# Side-chain replacements in a minibinder for a Deinococcus DinB-like protein

The target was a DinB-like domain-containing protein from Deinococcus.

Target sequence: MTGEDLALLLDESARDDEASLGAALHRAEGQVPPRVAWLVTHLSVVKREYWTALHAVLDTPLPAPELNLSALCEWEGRTVRTLSAAQLEQTLSHAGRTLTVAALLRLNARHTVWHAGQIAALSNGPRWA

Starting binder sequence: SSDKEEKEFMKAYNLLDKGFKKLTKKQKKLFKAIKKAFERGDSSYLQYFQLLALYEEVKDKLQ

This is the structural model for those sequences.
Amino acid sequence: MTGEDLALLLDESARDDEASLGAALHRAEGQVPPRVAWLVTHLSVVKREYWTALHAVLDTPLPAPELNLSALCEWEGRTVRTLSAAQLEQTLSHAGRTLTVAALLRLNARHTVWHAGQIAALSNGPRWA
Amino acid sequence: SSDKEEKEFMKAYNLLDKGFKKLTKKQKKLFKAIKKAFERGDSSYLQYFQLLALYEEVKDKLQ
């Protein structure tokens, strides 16, 4: 799996027309209950924890703290595209497990979709399935 | 754990929202901006820290 493939996976998790963070937040239509505001905050915190872990192994840049979640997702896609195959195969410790960099980035995308589902469920808008 | 962090976030947000009238003009302006971003789902990590800092500043006065 290349940096471009992982960037596409992250971009889709954030902005695909279906089953994405963007799709879920669009259903809320500017009426985000506090529990959804927490999930947006949680996603931002956890994504930054991933990039802190990657920085420790690869010396990759860290995202600016003023980026909102949408801008952070865009930054992630751009940054992953810069990673070499050798960098993607390096390992790190995350939550007591040894993962490759590529595996951590797949987890990032998967975690985004997981909480997008929760956001959609909490938003009382039309259901996509 | 994330359950603890969620409870702390909700506590801070709800205290500031409930106690809004008791905030200074500068604090009201800051919280309005943070609340608007949270309600749209486009808040930044900086705004999250600003929320927590504002909560710590006023929690004893508003409780």
């Amino acid at each position: 799996m290349t940096g471009e493939d992982l960037a596409l996976l992250l971009d889709e998790s954030a902005r695909d027309d279906e089953a994405s963070l963007g799709a879920a937040l669009h259903r809320a239509e500017g009426q985000v209950p506090p529990r959804v505001a927490w999930l947006v905050t949680h996603l931002s915190v956890v994504k930054r924890e991933y990039w802190t872990a990657l920085h420790a192994v690869l010396d990759t840049p860290l995202p600016a703290p003023e980026l909102n979640l949408s801008a952070l997702c865009e930054w992630e896609g751009r940054t992953v595209r810069t990673l070499s195959a050798a960098q993607l195969e390096q390992t790190l410790s995350h939550a007591g497990r040894t993962l490759t960099v590529a595996a951590l980035l797949r987890l990032n995308a998967r975690h985004t979709v997981w909480h997008a589902g929760q956001i959609a469920a909490l938003s009382n808008g039309p259901r996509w399935a | 754990s994330s359950d603890k962090e969620e409870k702390e976030f909700m506590k801070a947000y709800n205290l500031l929202d409930k106690g809004f009238k008791k905030l200074t003009k500068k604090q009201k302006k800051l919280f309005k901006a943070i609340k608007k971003a949270f309600e749209r789902g486009d808040s930044s990590y900086l705004q999250y820290f600003q929320l927590l800092a504002l909560y710590e500043e006023v929690k004893d006065k508003l409780q």

All structures and binding outcomes here are computed predictions, with no experimental measurements behind them.

## Helix 2 and the neighboring face of helix 1

Step 1 changed binder Arg40 to Ser in helix 2, where the arginine had only grazed target Val32. The variant scored far above the starting design and became the parent. Ser40 touched Val32 just as lightly, but binder Asp42 gained hydrogen bonds to target Asn68 and the Leu69 backbone, and binder Met10 reached target Arg35. Binder Ser44 and Leu46 lost contacts with target Glu66 and Pro65, respectively. The smaller side chain may have let the adjoining loop settle more favorably.

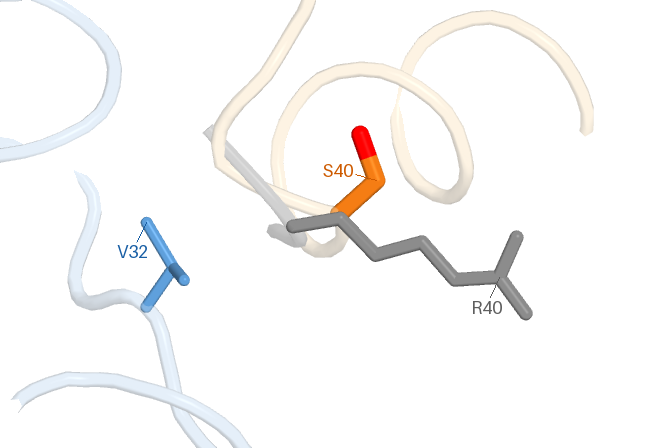
Arg40 to Ser beside target Val32, with the old side chain in gray, the new one in orange and the target in blue. Here and below, any dashes link polar atoms that lie close in one sampled model; the description keeps to bonds found in a majority of the models.

Step 2 combined Phe31 to Tyr in binder helix 2 with Glu57 to Lys in helix 3. Neither old residue had a lasting target contact. The pair ranked better than the parent, and both were carried forward. The new residues also stayed off the target, while the binder Ser44 and Leu46 contacts lost in step 1 returned and Leu46 stopped packing against target Pro65. The benefit was probably indirect and could not be assigned to either replacement.

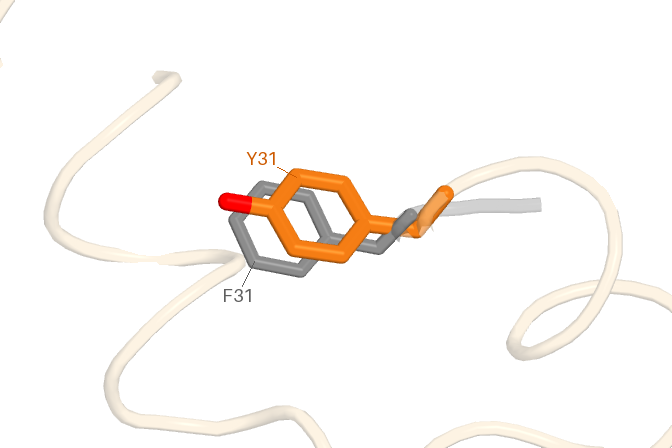
Phe31 to Tyr, with no target residue near enough to draw.

Step 3 changed Phe9 to Tyr in binder helix 1, where the ring had rested against target Ala37 and Trp38. Predicted binding was far worse, and the parent was kept. The variant had no reliable placement on the target. A likely explanation was that this snug, nonpolar patch offered the added hydroxyl neither room nor a hydrogen-bond partner.

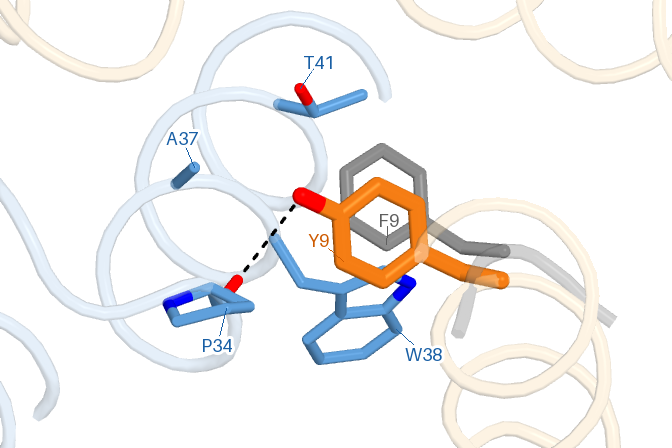
Phe9 to Tyr among target Pro34, Ala37, Trp38 and Thr41.

## Helix 3 and the scaffold behind the interface

In step 4, the replacement was Val58 to Thr, at a binder helix 3 position with no regular target contact. It scored far below the parent and was dropped. Thr58 did not engage the target either, but binder Leu46 lost its backbone hydrogen bond to target Pro65 and its packing against Glu66. Threonine resembles valine in shape but is polar, so it may have disturbed the binder's own packing.

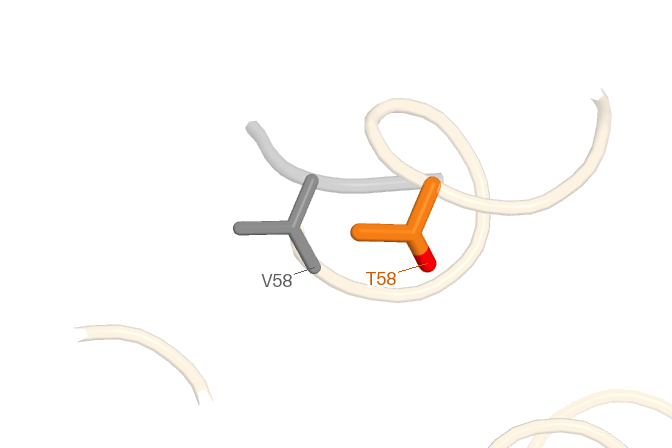
Val58 to Thr, with no target residue in drawing range.

Step 5 changed binder Asp60 to Glu, also in helix 3 and clear of the target. The variant ranked level with the parent and was not adopted. No contacts changed, as might be expected when a side chain outside the interface lengthens a little and keeps its charge.

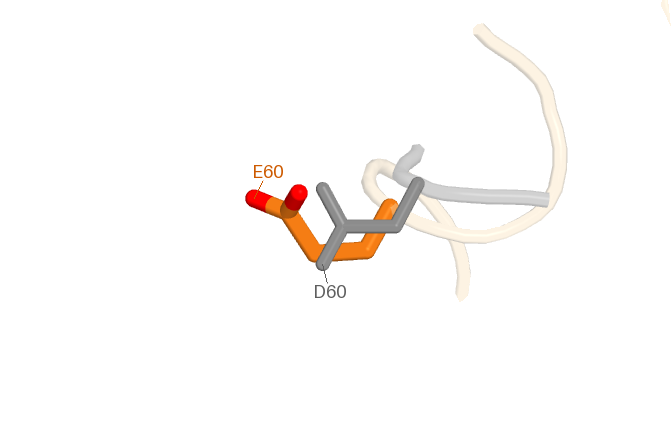
Asp60 to Glu, with no target residue nearby.

Step 6 changed Tyr45 to Asp at the start of binder helix 3, where the ring had lain against target Val45 and Arg48. Predicted binding was about the same, and the parent kept its tyrosine. Asp45 retained those neighbors, formed a salt bridge with target Arg48, and hydrogen-bonded to target Ser44 and the Val45 backbone. Meanwhile, binder Ser44 left target Glu66, and binder Leu46 lost its backbone bond to target Pro65. Those losses, together with the cost of stripping water from a carboxylate, may have cancelled the gains.

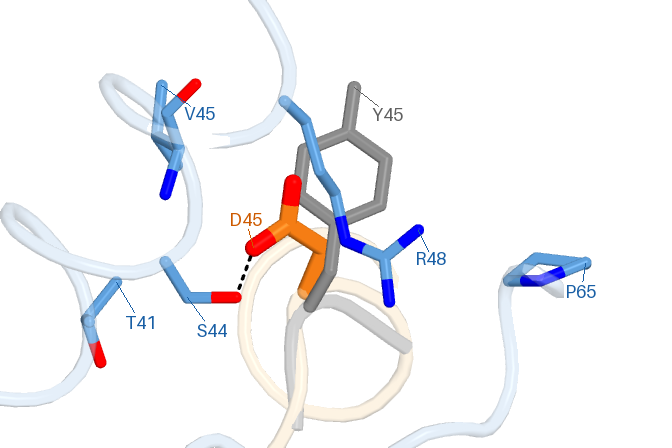
Tyr45 to Asp near target Thr41, Ser44, Val45, Arg48 and Pro65.

Step 7 changed Ala33 to Ser in binder helix 2, where the alanine had no persistent target contact. This design scored above the parent and succeeded it. Ser33 remained off the interface, but binder Leu46 regained its packing against target Pro65. A small shift in the helical bundle could have been responsible.

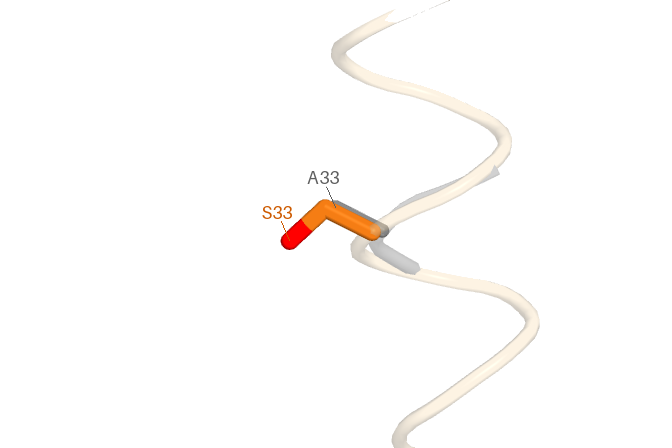
Ala33 to Ser, with no target residue close enough to show.

Step 8 brought together binder Val58 to Thr and Asp60 to Glu, both at positions clear of the target. The combination ranked worse, and the parent stood. Contacts were unchanged and offered no explanation, although the earlier single replacements pointed toward Thr58.

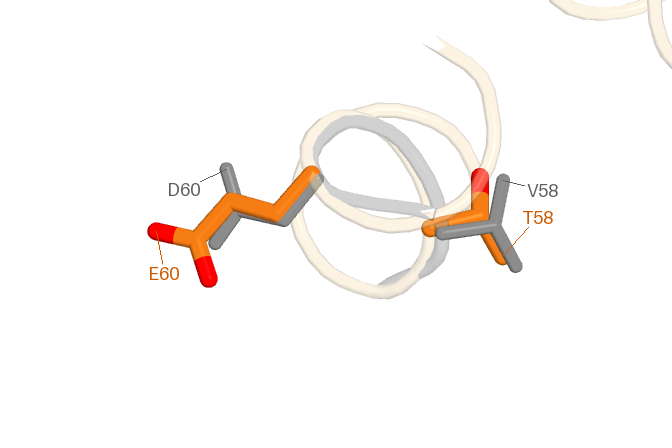
Val58 to Thr and Asp60 to Glu, with no target residue in range.

Step 9 applied binder Val58 to Thr alone to the same parent, whose valine still lay off the interface. It was predicted to bind far worse and was discarded. Thr58 gained no target contact, and binder Met10 lost its packing against target Arg35. Different contacts had suffered in step 4, suggesting a general disturbance of the fold. Glu60 may have softened the penalty in step 8, though the contacts did not show how.

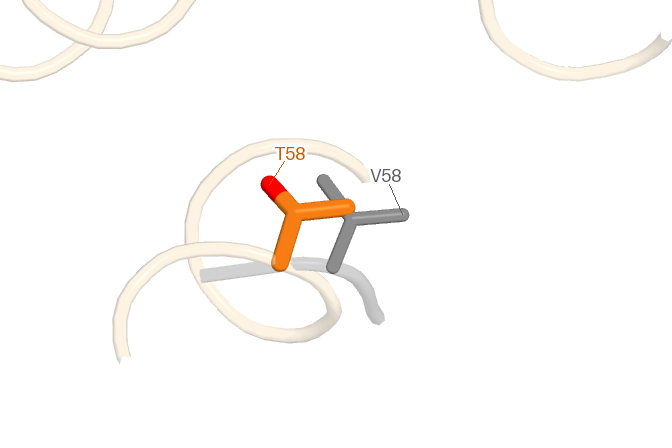
Val58 to Thr, without any target residue near enough to include.

Step 10 changed Ala53 to Glu, another binder helix 3 position without a settled target contact. The ranking was essentially unchanged, and alanine was retained. Glu53 found no partner on the target, and its charge was probably accommodated by solvent.

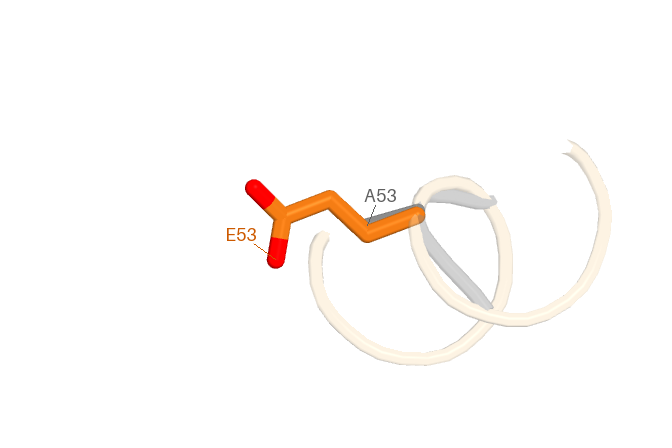
Ala53 to Glu, with no target residue within drawing distance.

## The binder loop and the helices around it

Step 11 paired Met10 to Tyr in binder helix 1 with Asp42 to Asn in the loop after helix 2. Met10 had touched target Pro34 and Arg35, while Asp42 had hydrogen-bonded to target Asn68, Ser70 and the backbone of Leu69 and Ser70. The pair scored on a par with the parent and was not kept. Tyr10 added packing against target Trp38, and Asn42 preserved the hydrogen bonds except that to Asn68. Both replacements may have been neutral, or their effects may have offset each other.

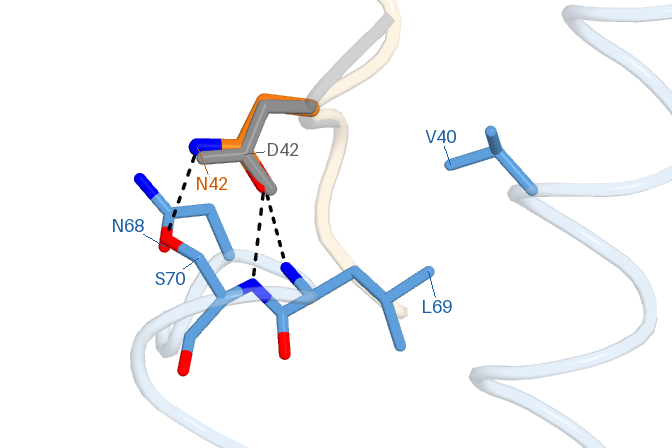
Asp42 to Asn beside target Val40, Asn68, Leu69 and Ser70.

Step 12 changed Phe38 to Arg in binder helix 2, where the ring had sat against target Ala37. The variant ranked far worse, leaving the parent in place. No dependable bound arrangement emerged. Arginine probably brought an unpaired charge into a spot suited to hydrophobic packing.

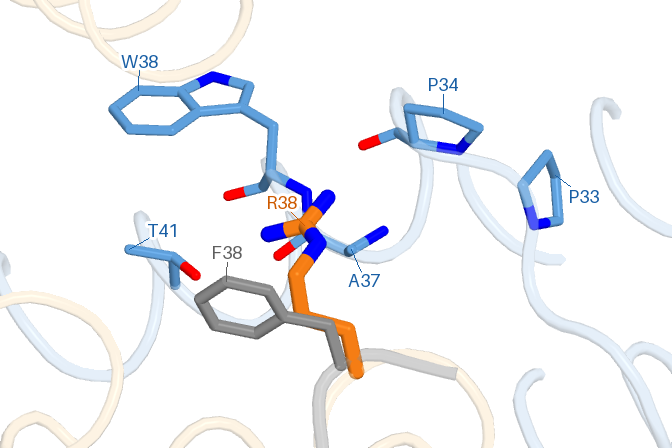
Phe38 to Arg, laid onto the parent's pose, near target Pro33, Pro34, Ala37, Trp38 and Thr41.

Step 13 combined binder Asp42 to Asn with Leu46 to Arg in helix 3. Asp42 had bonded to the target stretch from Asn68 to Ser70, and Leu46 had leaned on target Pro65 and Glu66, with a backbone hydrogen bond to Pro65. The design scored far below the parent and was set aside. Arg46 kept those contacts and added a salt bridge to Glu66, but Asn42 hydrogen-bonded only to the Ser70 backbone, and binder Met10 left target Arg35. Since Asn42 had been tolerated in step 11, the arginine or the combination was the likelier cause, perhaps by displacing the loop.

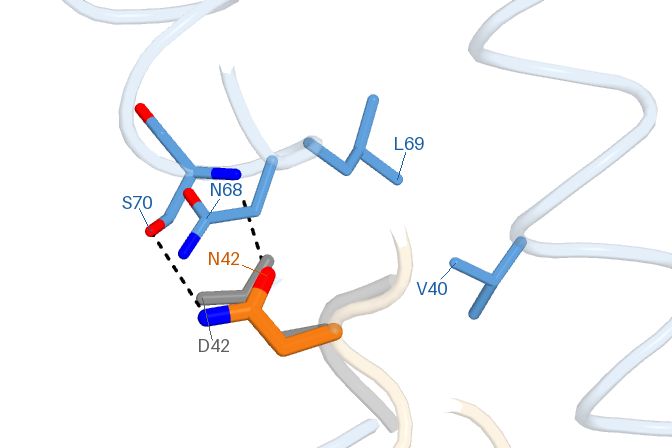
Asp42 to Asn with target Val40, Asn68, Leu69 and Ser70.

In step 14, Leu15 to Lys altered a binder helix 1 residue that had no sustained target contact. Predicted binding held about level, and the parent was unchanged. Lys15 stayed off the target, while binder Met10 and Leu46 lost packing against target Arg35 and Pro65, respectively. Those particular contacts therefore seemed insufficient to explain the outcomes of steps 7 and 9.

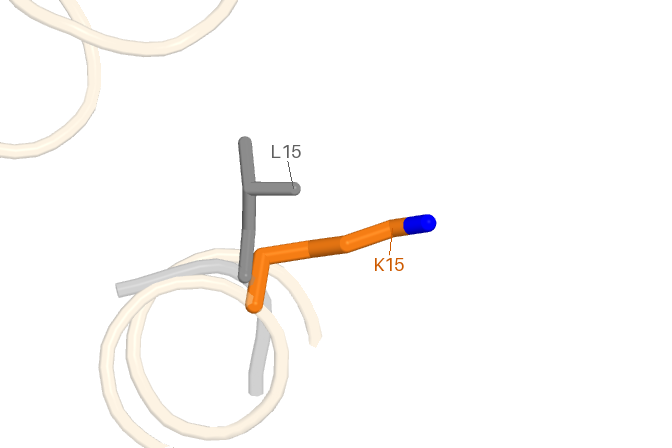
Leu15 to Lys, with no target residue close by.

Step 15 changed Ser44 to Leu in the binder loop, where the serine had nestled against target Glu66. The variant was predicted to bind far worse and was not carried forward. Its position on the target was too uncertain to assign contacts. Leucine may have crowded the target loop, or removed a hydroxyl that helped to cap the start of binder helix 3.

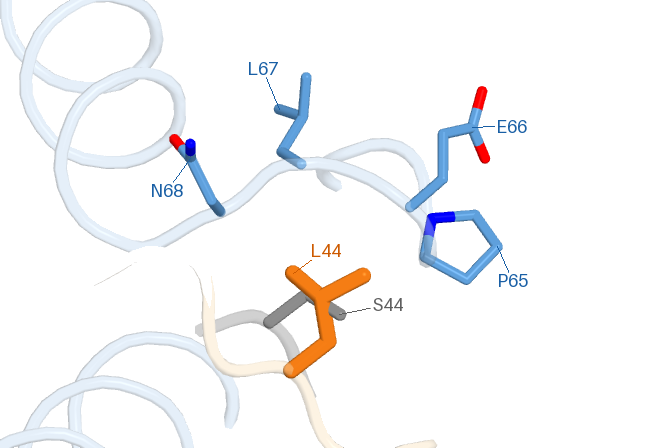
Binder Ser44 to Leu beside target Pro65, Glu66, Leu67 and Asn68.

Step 16 joined Glu39 to Lys in binder helix 2 with Tyr45 to Gln in helix 3. Glu39 had brushed target Val32, and Tyr45 had covered target Val45 and Arg48. The pair ranked far worse, so neither was kept. No trustworthy complex was obtained. Because aspartate had been tolerated at position 45, loss of the ring alone was an incomplete explanation. Glutamine's inability to form a compensating salt bridge, the charge reversal at position 39, or both could have mattered.

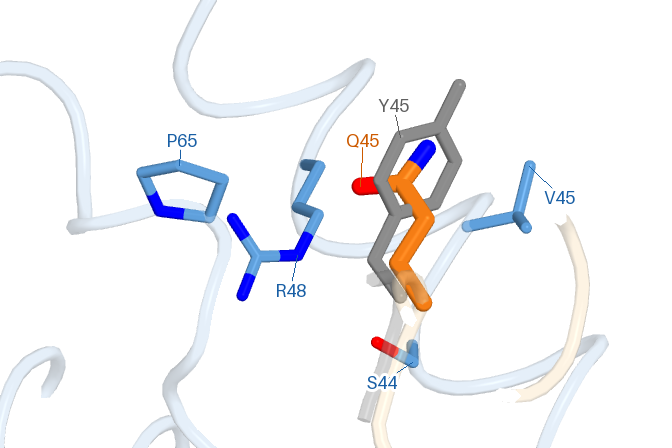
Tyr45 to Gln near target Ser44, Val45, Arg48 and Pro65.

Step 17 changed Leu46 to Trp and Tyr48 to Ala in binder helix 3. Leu46 had contacted target Pro65 and Glu66, and Tyr48 had lain over target Thr41 and Val45. Scoring far below the parent, the variant was dropped. It could not be placed on the target with confidence. Tryptophan may have been too bulky, and alanine may have left a gap, but their effects were not separated.

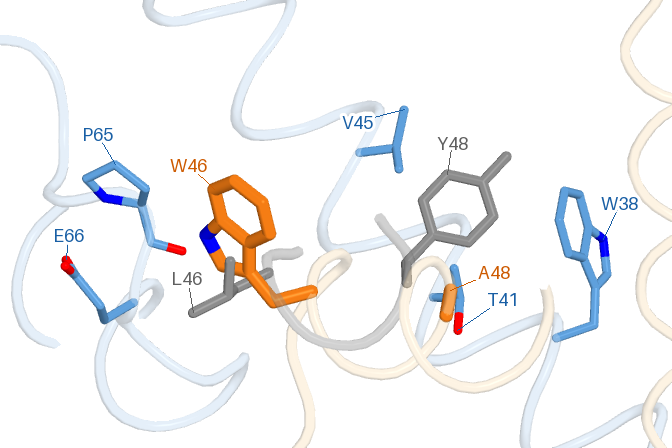
Leu46 to Trp and Tyr48 to Ala among target Trp38, Thr41, Val45, Pro65 and Glu66.

Step 18 paired Thr24 to Ser, in the loop between binder helices 1 and 2, with Phe49 to Ile in helix 3. Neither old residue had consistently touched the target. The design ranked better and became the parent. Both new residues stayed out of contact, while binder Tyr45 gained packing against target Pro65. Helix 3 may have seated differently, though neither replacement could be credited alone.

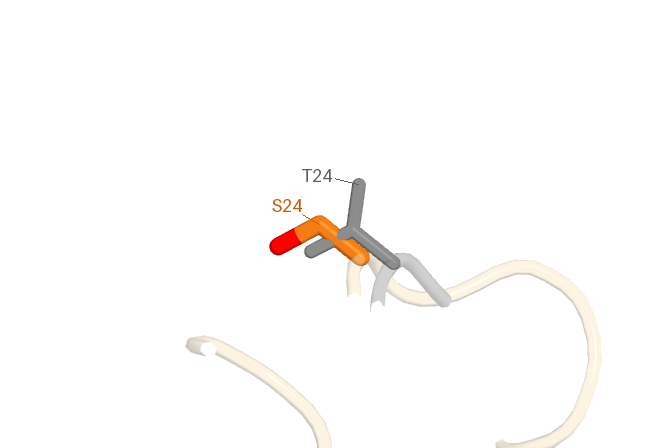
Thr24 to Ser, with no target residue near enough to appear.

Step 19 changed Ser43 to Gln in the binder loop, where the serine had shared a backbone-to-backbone hydrogen bond with target Leu69. Predicted binding was worse, and the parent was retained. Gln43 instead hydrogen-bonded to target Thr41 and the Ala37 backbone and touched Val40, while binder Tyr45 gained a backbone bond to target Pro65. However, binder Phe9 lost its packing against target Ala37 and Thr41, and binder Asp42 lost its bond to target Asn68. The longer side chain apparently displaced more useful interactions than it made.

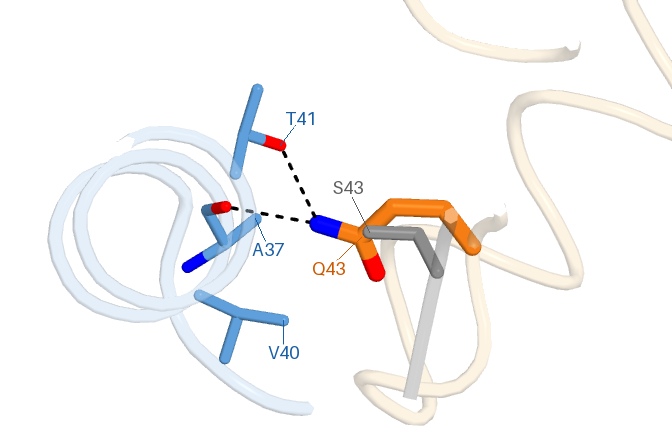
Ser43 to Gln beside target Ala37, Val40 and Thr41.

## The interface as a whole

The best design came from step 18 and carried Thr24 to Ser, Phe31 to Tyr, Ala33 to Ser, Arg40 to Ser, Phe49 to Ile and Glu57 to Lys. It ranked far better than the start, and its interface was predicted with confidence.

Final binder sequence: SSDKEEKEFMKAYNLLDKGFKKLSKKQKKLYKSIKKAFESGDSSYLQYIQLLALYEKVKDKLQ

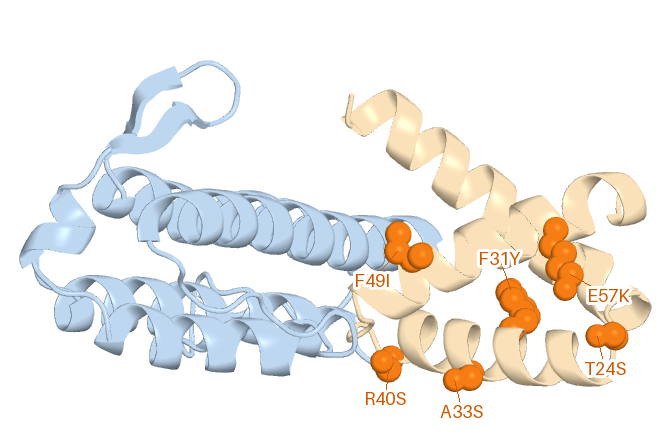
The final complex, with the target in pale blue, the binder in pale orange and side chains that differ from the start as orange spheres.

The predictions favored hydrophobic cover along the target helix from Pro34 to Val45, supplied by binder Phe9, Met10, Tyr13, Phe38 and Tyr48. Phenylalanine was strongly preferred over tyrosine at position 9 and over arginine at 38. At the rim, binder Glu5 and Glu6 lay against target Trp38, with Glu6 forming a salt bridge to target Arg35. Binder position 45 accepted either tyrosine or an aspartate paired with target Arg48.

Against the target stretch from Pro65 to Ser70, the predictions favored short, polar binder loop residues, Asp42, Ser43 and Ser44, followed by Leu46. They argued against larger side chains at 43 or 44, and less conclusively at 46, even where these added hydrogen bonds or a salt bridge.

Behind the interface, they favored nonpolar valine over threonine at binder position 58. Every retained replacement lay at the edge of the contact surface or outside it, so the favored approach was to preserve the aromatic contacts and compact loop while adjusting the scaffold that positioned them.